Student: The target is a bacterial metallopeptidase family protein: MSDRPLQLTTEAFARIVEQAIARIPEEIRAVLDNVLISVKDRPTAAMLAEVGLGPDEPLFGIFLGVPLNERSLADPPLYPDTIHIFQDPLEEYCATREQLIEEIEITVVHEIAHFVGFSDEELERLGYG

The starting nanobody is: EVQLVESGGRLVRTGGSLRLSCAASGFTFSKYHMGWFRQAPGKEREVVAAIFKGGDKTWHADSVKGRFTISRDNAKNTVYLQMNSLKPEDTAVYYCAAGGGFRLAASSNKYWGQGTQVTVSS

The two are predicted to dock like this:
Amino acid sequence: MSDRPLQLTTEAFARIVEQAIARIPEEIRAVLDNVLISVKDRPTAAMLAEVGLGPDEPLFGIFLGVPLNERSLADPPLYPDTIHIFQDPLEEYCATREQLIEEIEITVVHEIAHFVGFSDEELERLGYG
Amino acid sequence: EVQLVESGGRLVRTGGSLRLSCAASGFTFSKYHMGWFRQAPGKEREVVAAIFKGGDKTWHADSVKGRFTISRDNAKNTVYLQMNSLKPEDTAVYYCAAGGGFRLAASSNKYWGQGTQVTVSS
Repeated sequence: MSDRPLQLTTEAFARIVEQAIARIPEEIRAVLDNVLISVKDRPTAAMLAEVGLGPDEPLFGIFLGVPLNERSLADPPLYPDTIHIFQDPLEEYCATREQLIEEIEITVVHEIAHFVGFSDEELERLGYG
Repeated sequence: EVQLVESGGRLVRTGGSLRLSCAASGFTFSKYHMGWFRQAPGKEREVVAAIFKGGDKTWHADSVKGRFTISRDNAKNTVYLQMNSLKPEDTAVYYCAAGGGFRLAASSNKYWGQGTQVTVSS
């Protein structure tokens, strides 16, 4: 069955993103104080390639920036660290508003984990396995 | 201890069918997206199919679309790969994988099985 269960306005989707981020535990969410959250319709081919994905593979979000363990005090970042969240793939795969909130939360946490290097044990303790 | 255990790989003839199973334990199965990957000798591991944690939405690589079907049974903590119209180029070790985030790259999956060999003879 080829259904379109979720088709949200940009504004409604942004409010769901805010709800999802609010569910993230403070220890993890504090990392976002210095990270821009951006909503886009779909990933570009370049973004897909950045994470090793083919052009037809779905992607819900991506962190763009220099990981903290690769930074240098003498070589400051040239761009703001950004997590892009992709509305169309998320709406294609999630059937309900609750699934969408949950999936965005998980997506953001996993991108943060790659950025700051959270251990598997830290993620498990916080409920993200 | 988390375990993913694949089974069902064997030698089959071109045009044959095979069903792979992957039994999962040690984690909350319903919270994870599942996927099948394969690796032929001398090649990089590639994604074959993936299934969203909800069970209704799947993705299949173009090379297997229409021939392979991923499915899951959350009550049995098991993911399946039904393989029809098998070709010699499907010969590979097939791996089951699990990830909390839905991303198809091999590097994005947290848990992996040890693999099951599928060999398709002409």

How does it sit on the target?

Tutor: All structures and binding outcomes here are computed, and none has been measured. Numbering runs sequentially along each chain, with no antibody scheme.

The binder's His33, in CDR1, hydrogen-bonds to target Glu103. In CDR2, Lys53 forms a salt bridge with that glutamate, while Phe52, Lys57 and Trp59 rest against the target. From CDR3, Phe102 and Leu104 meet the target loop around Pro58, and Arg103 and Lys110 pair with target Glu111 and Glu124 respectively.

Student: Is the effect of Gly100→Tyr, in CDR3, on affinity positive, negative, or null?

Tutor: Strongly positive, as predicted. Glycine only grazes the target. Tyrosine lies against target Ile106, Tyr128 and Gly129 and hydrogen-bonds to the Gly127 backbone, so its ring probably fills vacant space. Binder Lys53 also gains a salt bridge to target Glu102. This mutation is kept.

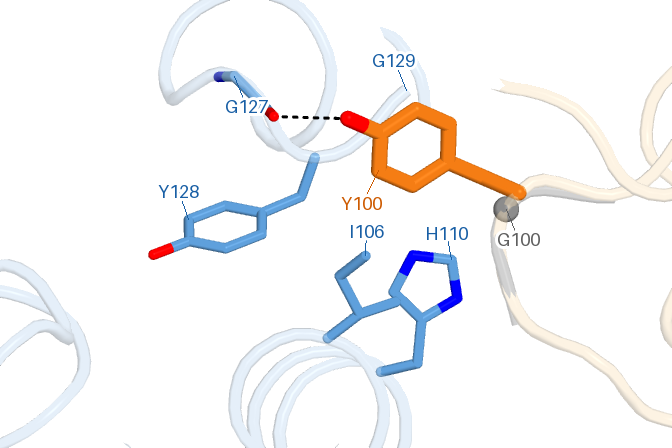
Gly100→Tyr near target Ile106, Gly127 and Tyr128, with the old residue gray, the new orange and the target's residues blue. The close-ups each come from a single predicted structure, whose polar contacts are dashed; the text follows the consensus of the predictions, so the two can differ.

Student: Is the Tyr32→Val design a poorer binder than the best design so far?

Tutor: Yes, it is predicted to be much poorer. This CDR1 tyrosine only brushes target Gly129, yet valine leaves no reliable binding pose. The contacts don't explain that; perhaps the ring supports the binder's own loops. Tyr32 stays.

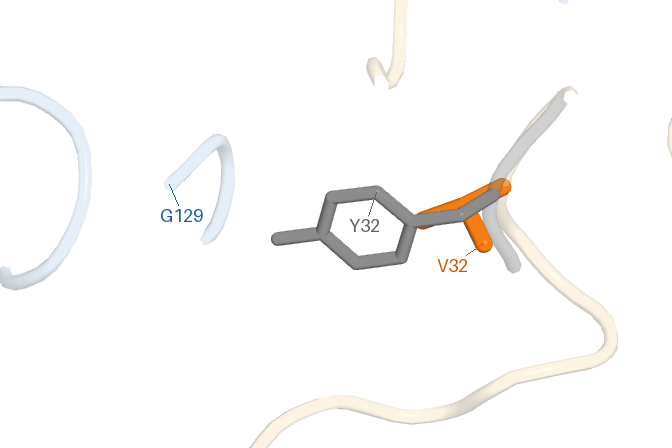
Tyr32→Val beside target Gly129.

Student: What's the effect of Gly54→Tyr on binding?

Tutor: Positive, by prediction. This CDR2 glycine has no consistent partner, whereas tyrosine leans on target Gln99 and hydrogen-bonds to Glu102. Reaching that helix apparently outweighs losing a hydrogen bond from binder Lys110 to the target's Gly129 backbone. Tyr54 is carried forward with Tyr100.

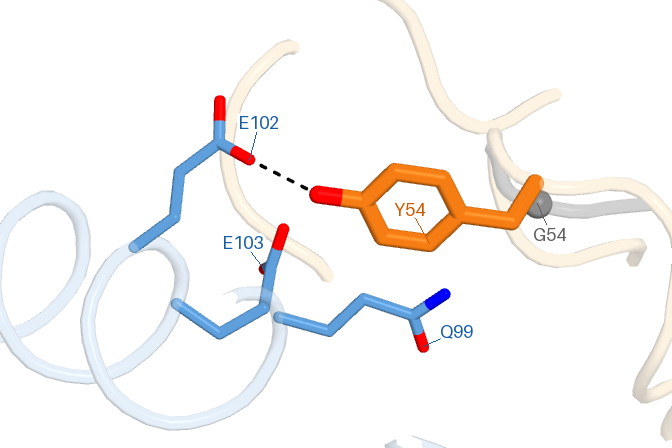
Gly54→Tyr with target Gln99, Glu102 and Glu103.

Student: How does Arg103→Val alter the way the binder recognises the target?

Tutor: Predicted recognition worsens sharply. Arginine lies along target Val51, Leu53 and Leu59, hydrogen-bonds to the Gly61 backbone and pairs with Glu111. The valine design cannot be placed with confidence, so the cause could be what valine introduces as much as what is removed. Arg103 stays.

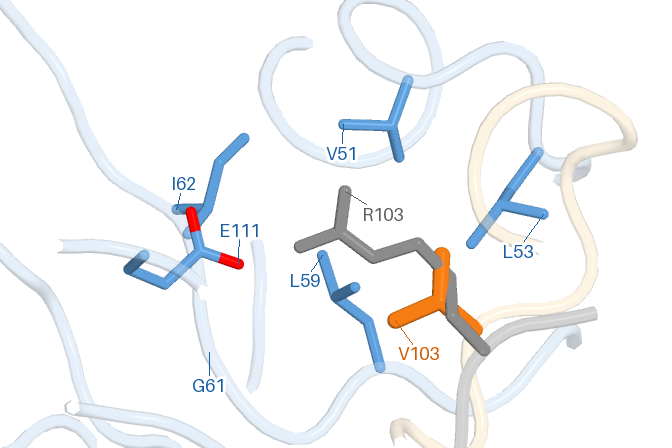
Arg103→Val among target Leu59, Gly61 and Glu111.

Student: Is Lys110→Ile positive, negative, or null for affinity?

Tutor: Very negative in the prediction. Lysine forms a salt bridge with target Glu124, and isoleucine gives no dependable pose. A hydrophobic side chain presumably suits that acidic neighbour poorly, and lysine is retained.

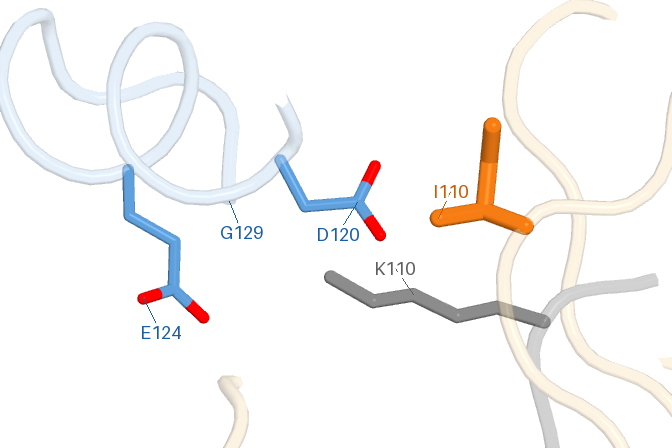
Lys110→Ile near target Asp120, Glu124 and Gly129.

Student: Does Phe52→Tyr with Tyr100→Met make a poorer binder than the best design so far?

Tutor: Yes, a far poorer one is expected. Tyr52 keeps phenylalanine's contacts with target Phe60, Tyr93, Cys94 and Glu103, adding a hydrogen bond to the last. Met100 still meets target Ile106 and Tyr128 but loses Gly129 and the Gly127 bond. Binder His33 and Lys53 also lose their links to target Glu103 and Glu102 respectively. Neither mutation can be blamed alone, and neither is kept.

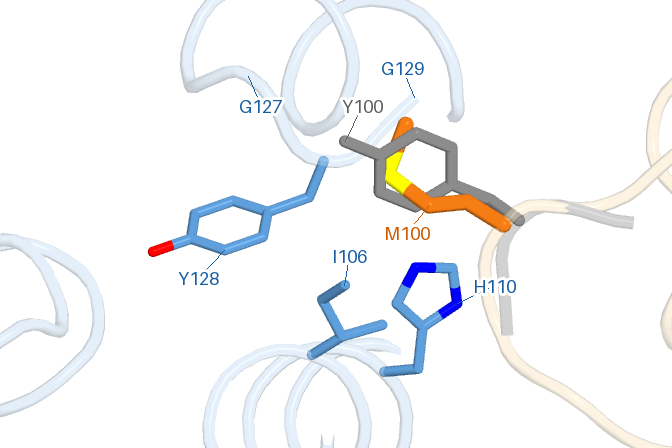
Tyr100→Met with target Ile106, Gly127 and Tyr128.

Student: What does Tyr100→Gln do to binding?

Tutor: Negative, by a wide predicted margin. Glutamine merely skims the patch around target Ile106 and Tyr128 and makes no bond to Gly127. A flexible polar chain seems a poor substitute for the broad ring, so Tyr100 remains.

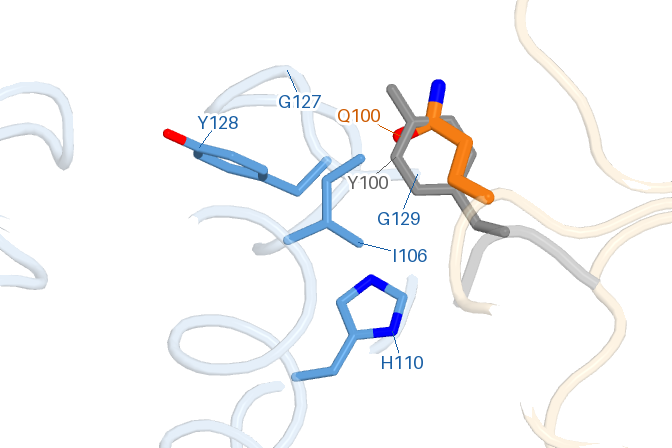
Tyr100→Gln beside target Ile106, Tyr128 and Gly129.

Student: How does Arg103→Asn change recognition?

Tutor: Modelled recognition is essentially unchanged. Asparagine gives up the bonds to target Gly61 and Glu111 and hardly reaches Leu53 and Leu59. Arginine's contacts therefore look dispensable, and valine's trouble may be its branching next to the backbone, which can restrict a loop's shape. With no gain, Arg103 stays.

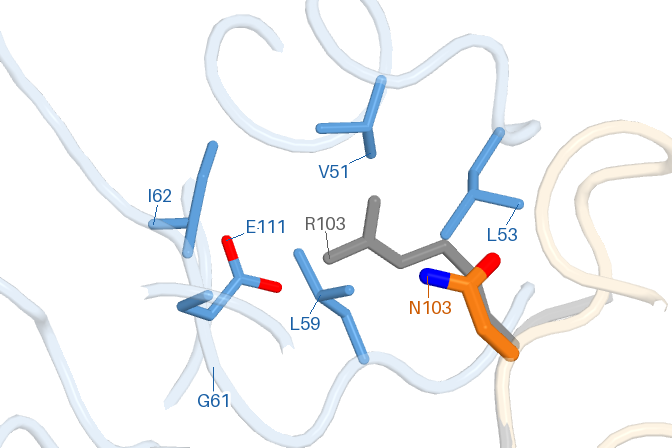
Arg103→Asn near target Leu53, Leu59 and Glu111.

Student: Are Arg103→Thr and Ala105→Ile together positive, negative, or null for affinity?

Tutor: Negative, according to the prediction. Thr103 makes no lasting contact, while Ile105 settles against target Val51 and Leu53, which alanine only grazes. Binder Trp59 loses a hydrogen bond to the target's Asp56 backbone, and Phe102 leaves target Pro58. Threonine branches like valine, which fits the loop idea, but Ile105 could also be responsible. Both are dropped.

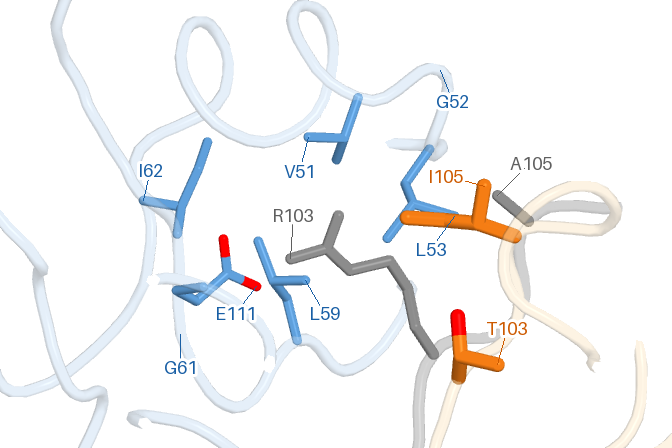
Arg103→Thr and Ala105→Ile with target Val51, Leu53 and Glu111.

Student: Is the Tyr100→Arg design a poorer binder than the best design so far?

Tutor: Yes, its computed binding is much weaker. Arginine preserves the contacts with target Ile106 and Tyr128 and even the Gly127 hydrogen bond, losing only Gly129. That hardly explains so large a drop, suggesting that the ring's shape matters. Tyrosine stays.

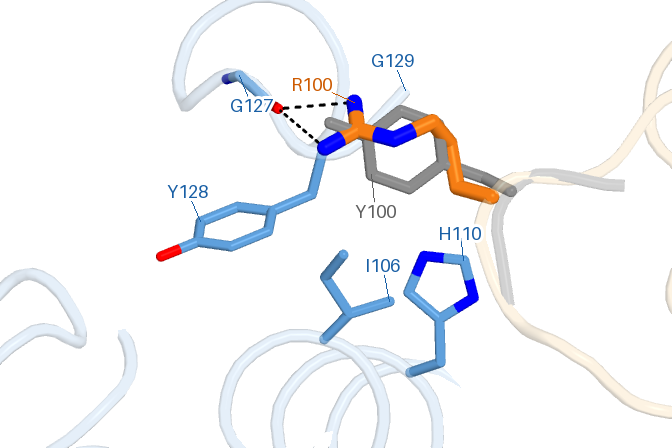
Tyr100→Arg near target Ile106, Gly127 and Tyr128.

Student: How does Leu104→Trp with Lys110→His affect binding?

Tutor: Negatively, and the predicted loss is large. Leu104 rests on target Glu57 and Pro58 and Lys110 pairs with target Glu124, but the new design finds no convincing pose. Tryptophan may be too bulky, or histidine too short and weakly charged; their effects can't be separated. Neither is kept.

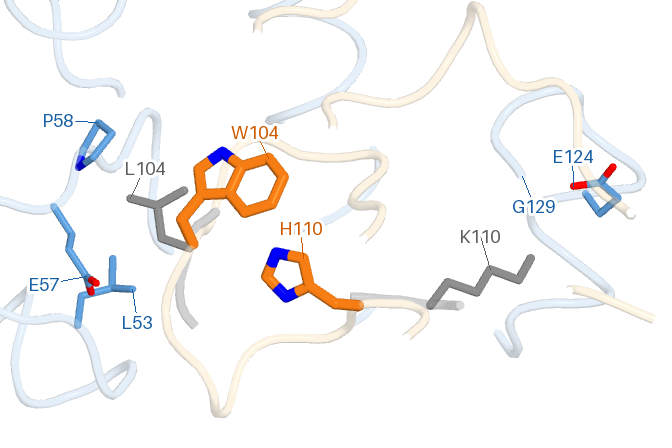
Leu104→Trp and Lys110→His with target Glu57, Pro58 and Glu124.

Student: How does His33→Asn alter recognition of the target?

Tutor: Recognition is predicted to stay about the same. The hydrogen bond to target Glu103 disappears, and asparagine finds no regular partner. That bond probably adds little, perhaps because binder Lys53 already engages the glutamate. His33 is retained.

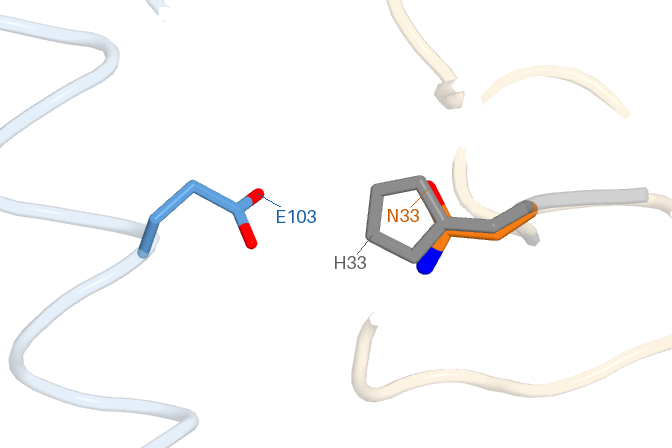
His33→Asn beside target Glu103.

Student: Is the effect of Phe52→Met with Gly101→Ile on affinity positive, negative, or null?

Tutor: Positive, with a large predicted gain. Met52 keeps target Phe60, Tyr93 and Glu103 but releases Cys94. Ile101 presses against target His110, which glycine scarcely reaches. Binder Tyr54 adds packing against target Glu102 and a hydrogen bond to Glu103, and binder Trp59 reaches target Tyr93, though Arg103 loses target Val51. Isoleucine may fill a gap while flexible methionine lets CDR2 settle, but the credit belongs to the pair. Both are carried forward.

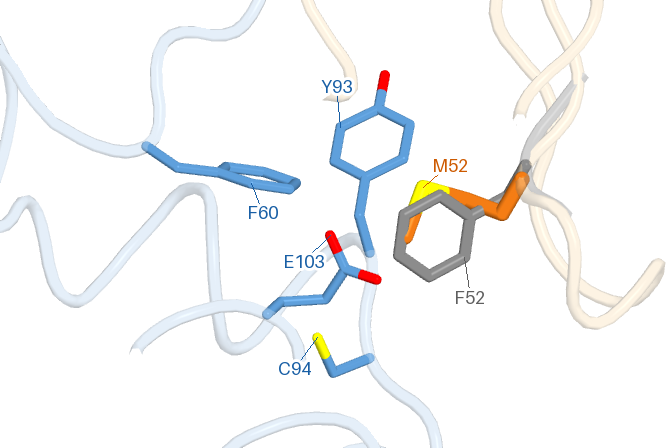
Phe52→Met among target Phe60, Tyr93, Cys94 and Glu103.

Student: Does Tyr54→Arg with Ile101→Leu give a poorer binder than the best design so far?

Tutor: Yes, far poorer in the prediction. Tyr54 fits against target Gln99, Glu102 and Glu103, and Ile101 against target His110; with both replaced, the pose becomes uncertain. Arginine might seem suited to those glutamates, but shape may matter at either position. Neither mutation is isolated, and both are dropped.

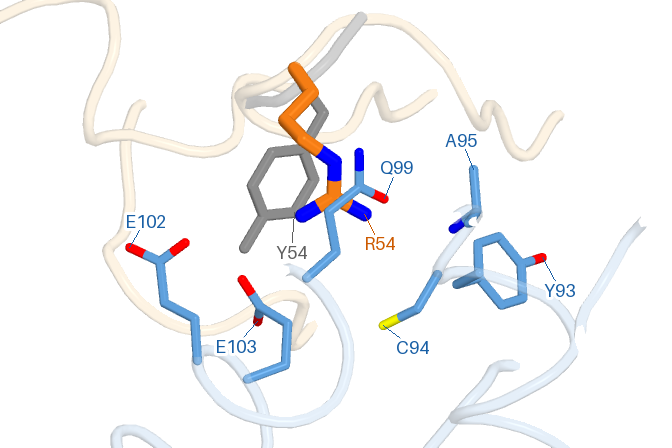
Tyr54→Arg, laid onto the earlier design's pose, near target Gln99, Glu102 and Glu103.

Student: What's the effect of Phe102→Leu on binding?

Tutor: Negative, and heavily so as modelled. Leucine keeps target Pro58 and Phe60 but misses Tyr93, and binder Arg103 loses target Leu53. Spanning this partly aromatic patch probably takes the larger ring, so Phe102 stays.

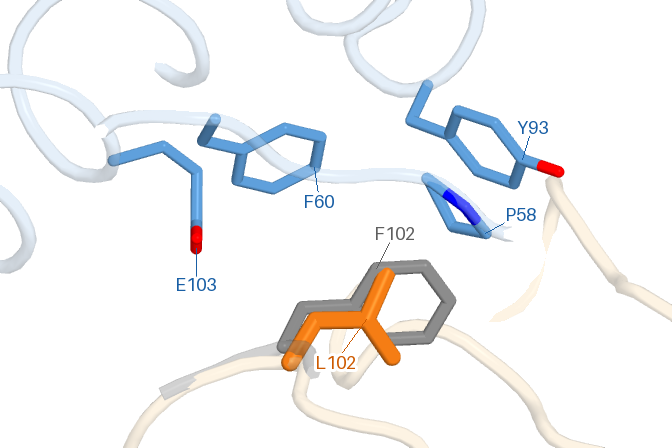
Phe102→Leu with target Pro58, Phe60 and Tyr93.

Student: Which design ranks highest overall?

Tutor: The one combining Phe52→Met, Gly54→Tyr, Gly100→Tyr and Gly101→Ile. It is predicted to bind far better than the start, with a confidently modelled interface.

Its sequence is: EVQLVESGGRLVRTGGSLRLSCAASGFTFSKYHMGWFRQAPGKEREVVAAIMKYGDKTWHADSVKGRFTISRDNAKNTVYLQMNSLKPEDTAVYYCAAGYIFRLAASSNKYWGQGTQVTVSS

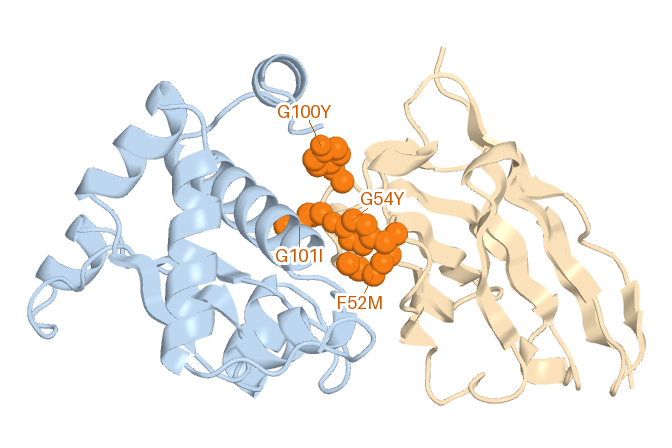
The whole final complex, with the target pale blue, the binder pale orange and side chains that differ from the start as orange spheres.

Student: What does this target want from a binder?

Tutor: The predictions favor tyrosine at binder position 100, covering target Ile106 and Tyr128, and at 54, hydrogen-bonding to the acidic helix. They favor phenylalanine at 102, across target Pro58, Phe60 and Tyr93, along with the hydrophobic pair Met52 and Ile101. They also favor keeping Tyr32, and the positive Lys110 opposite target Glu124.

Binder positions 33 and 103 each accept asparagine, so their polar contacts appear less important. The predictions argue against valine at 103, and less certainly threonine, against a hydrophobic replacement for Lys110, and against giving up the rings at 32, 100 or 102, even where most contacts survive.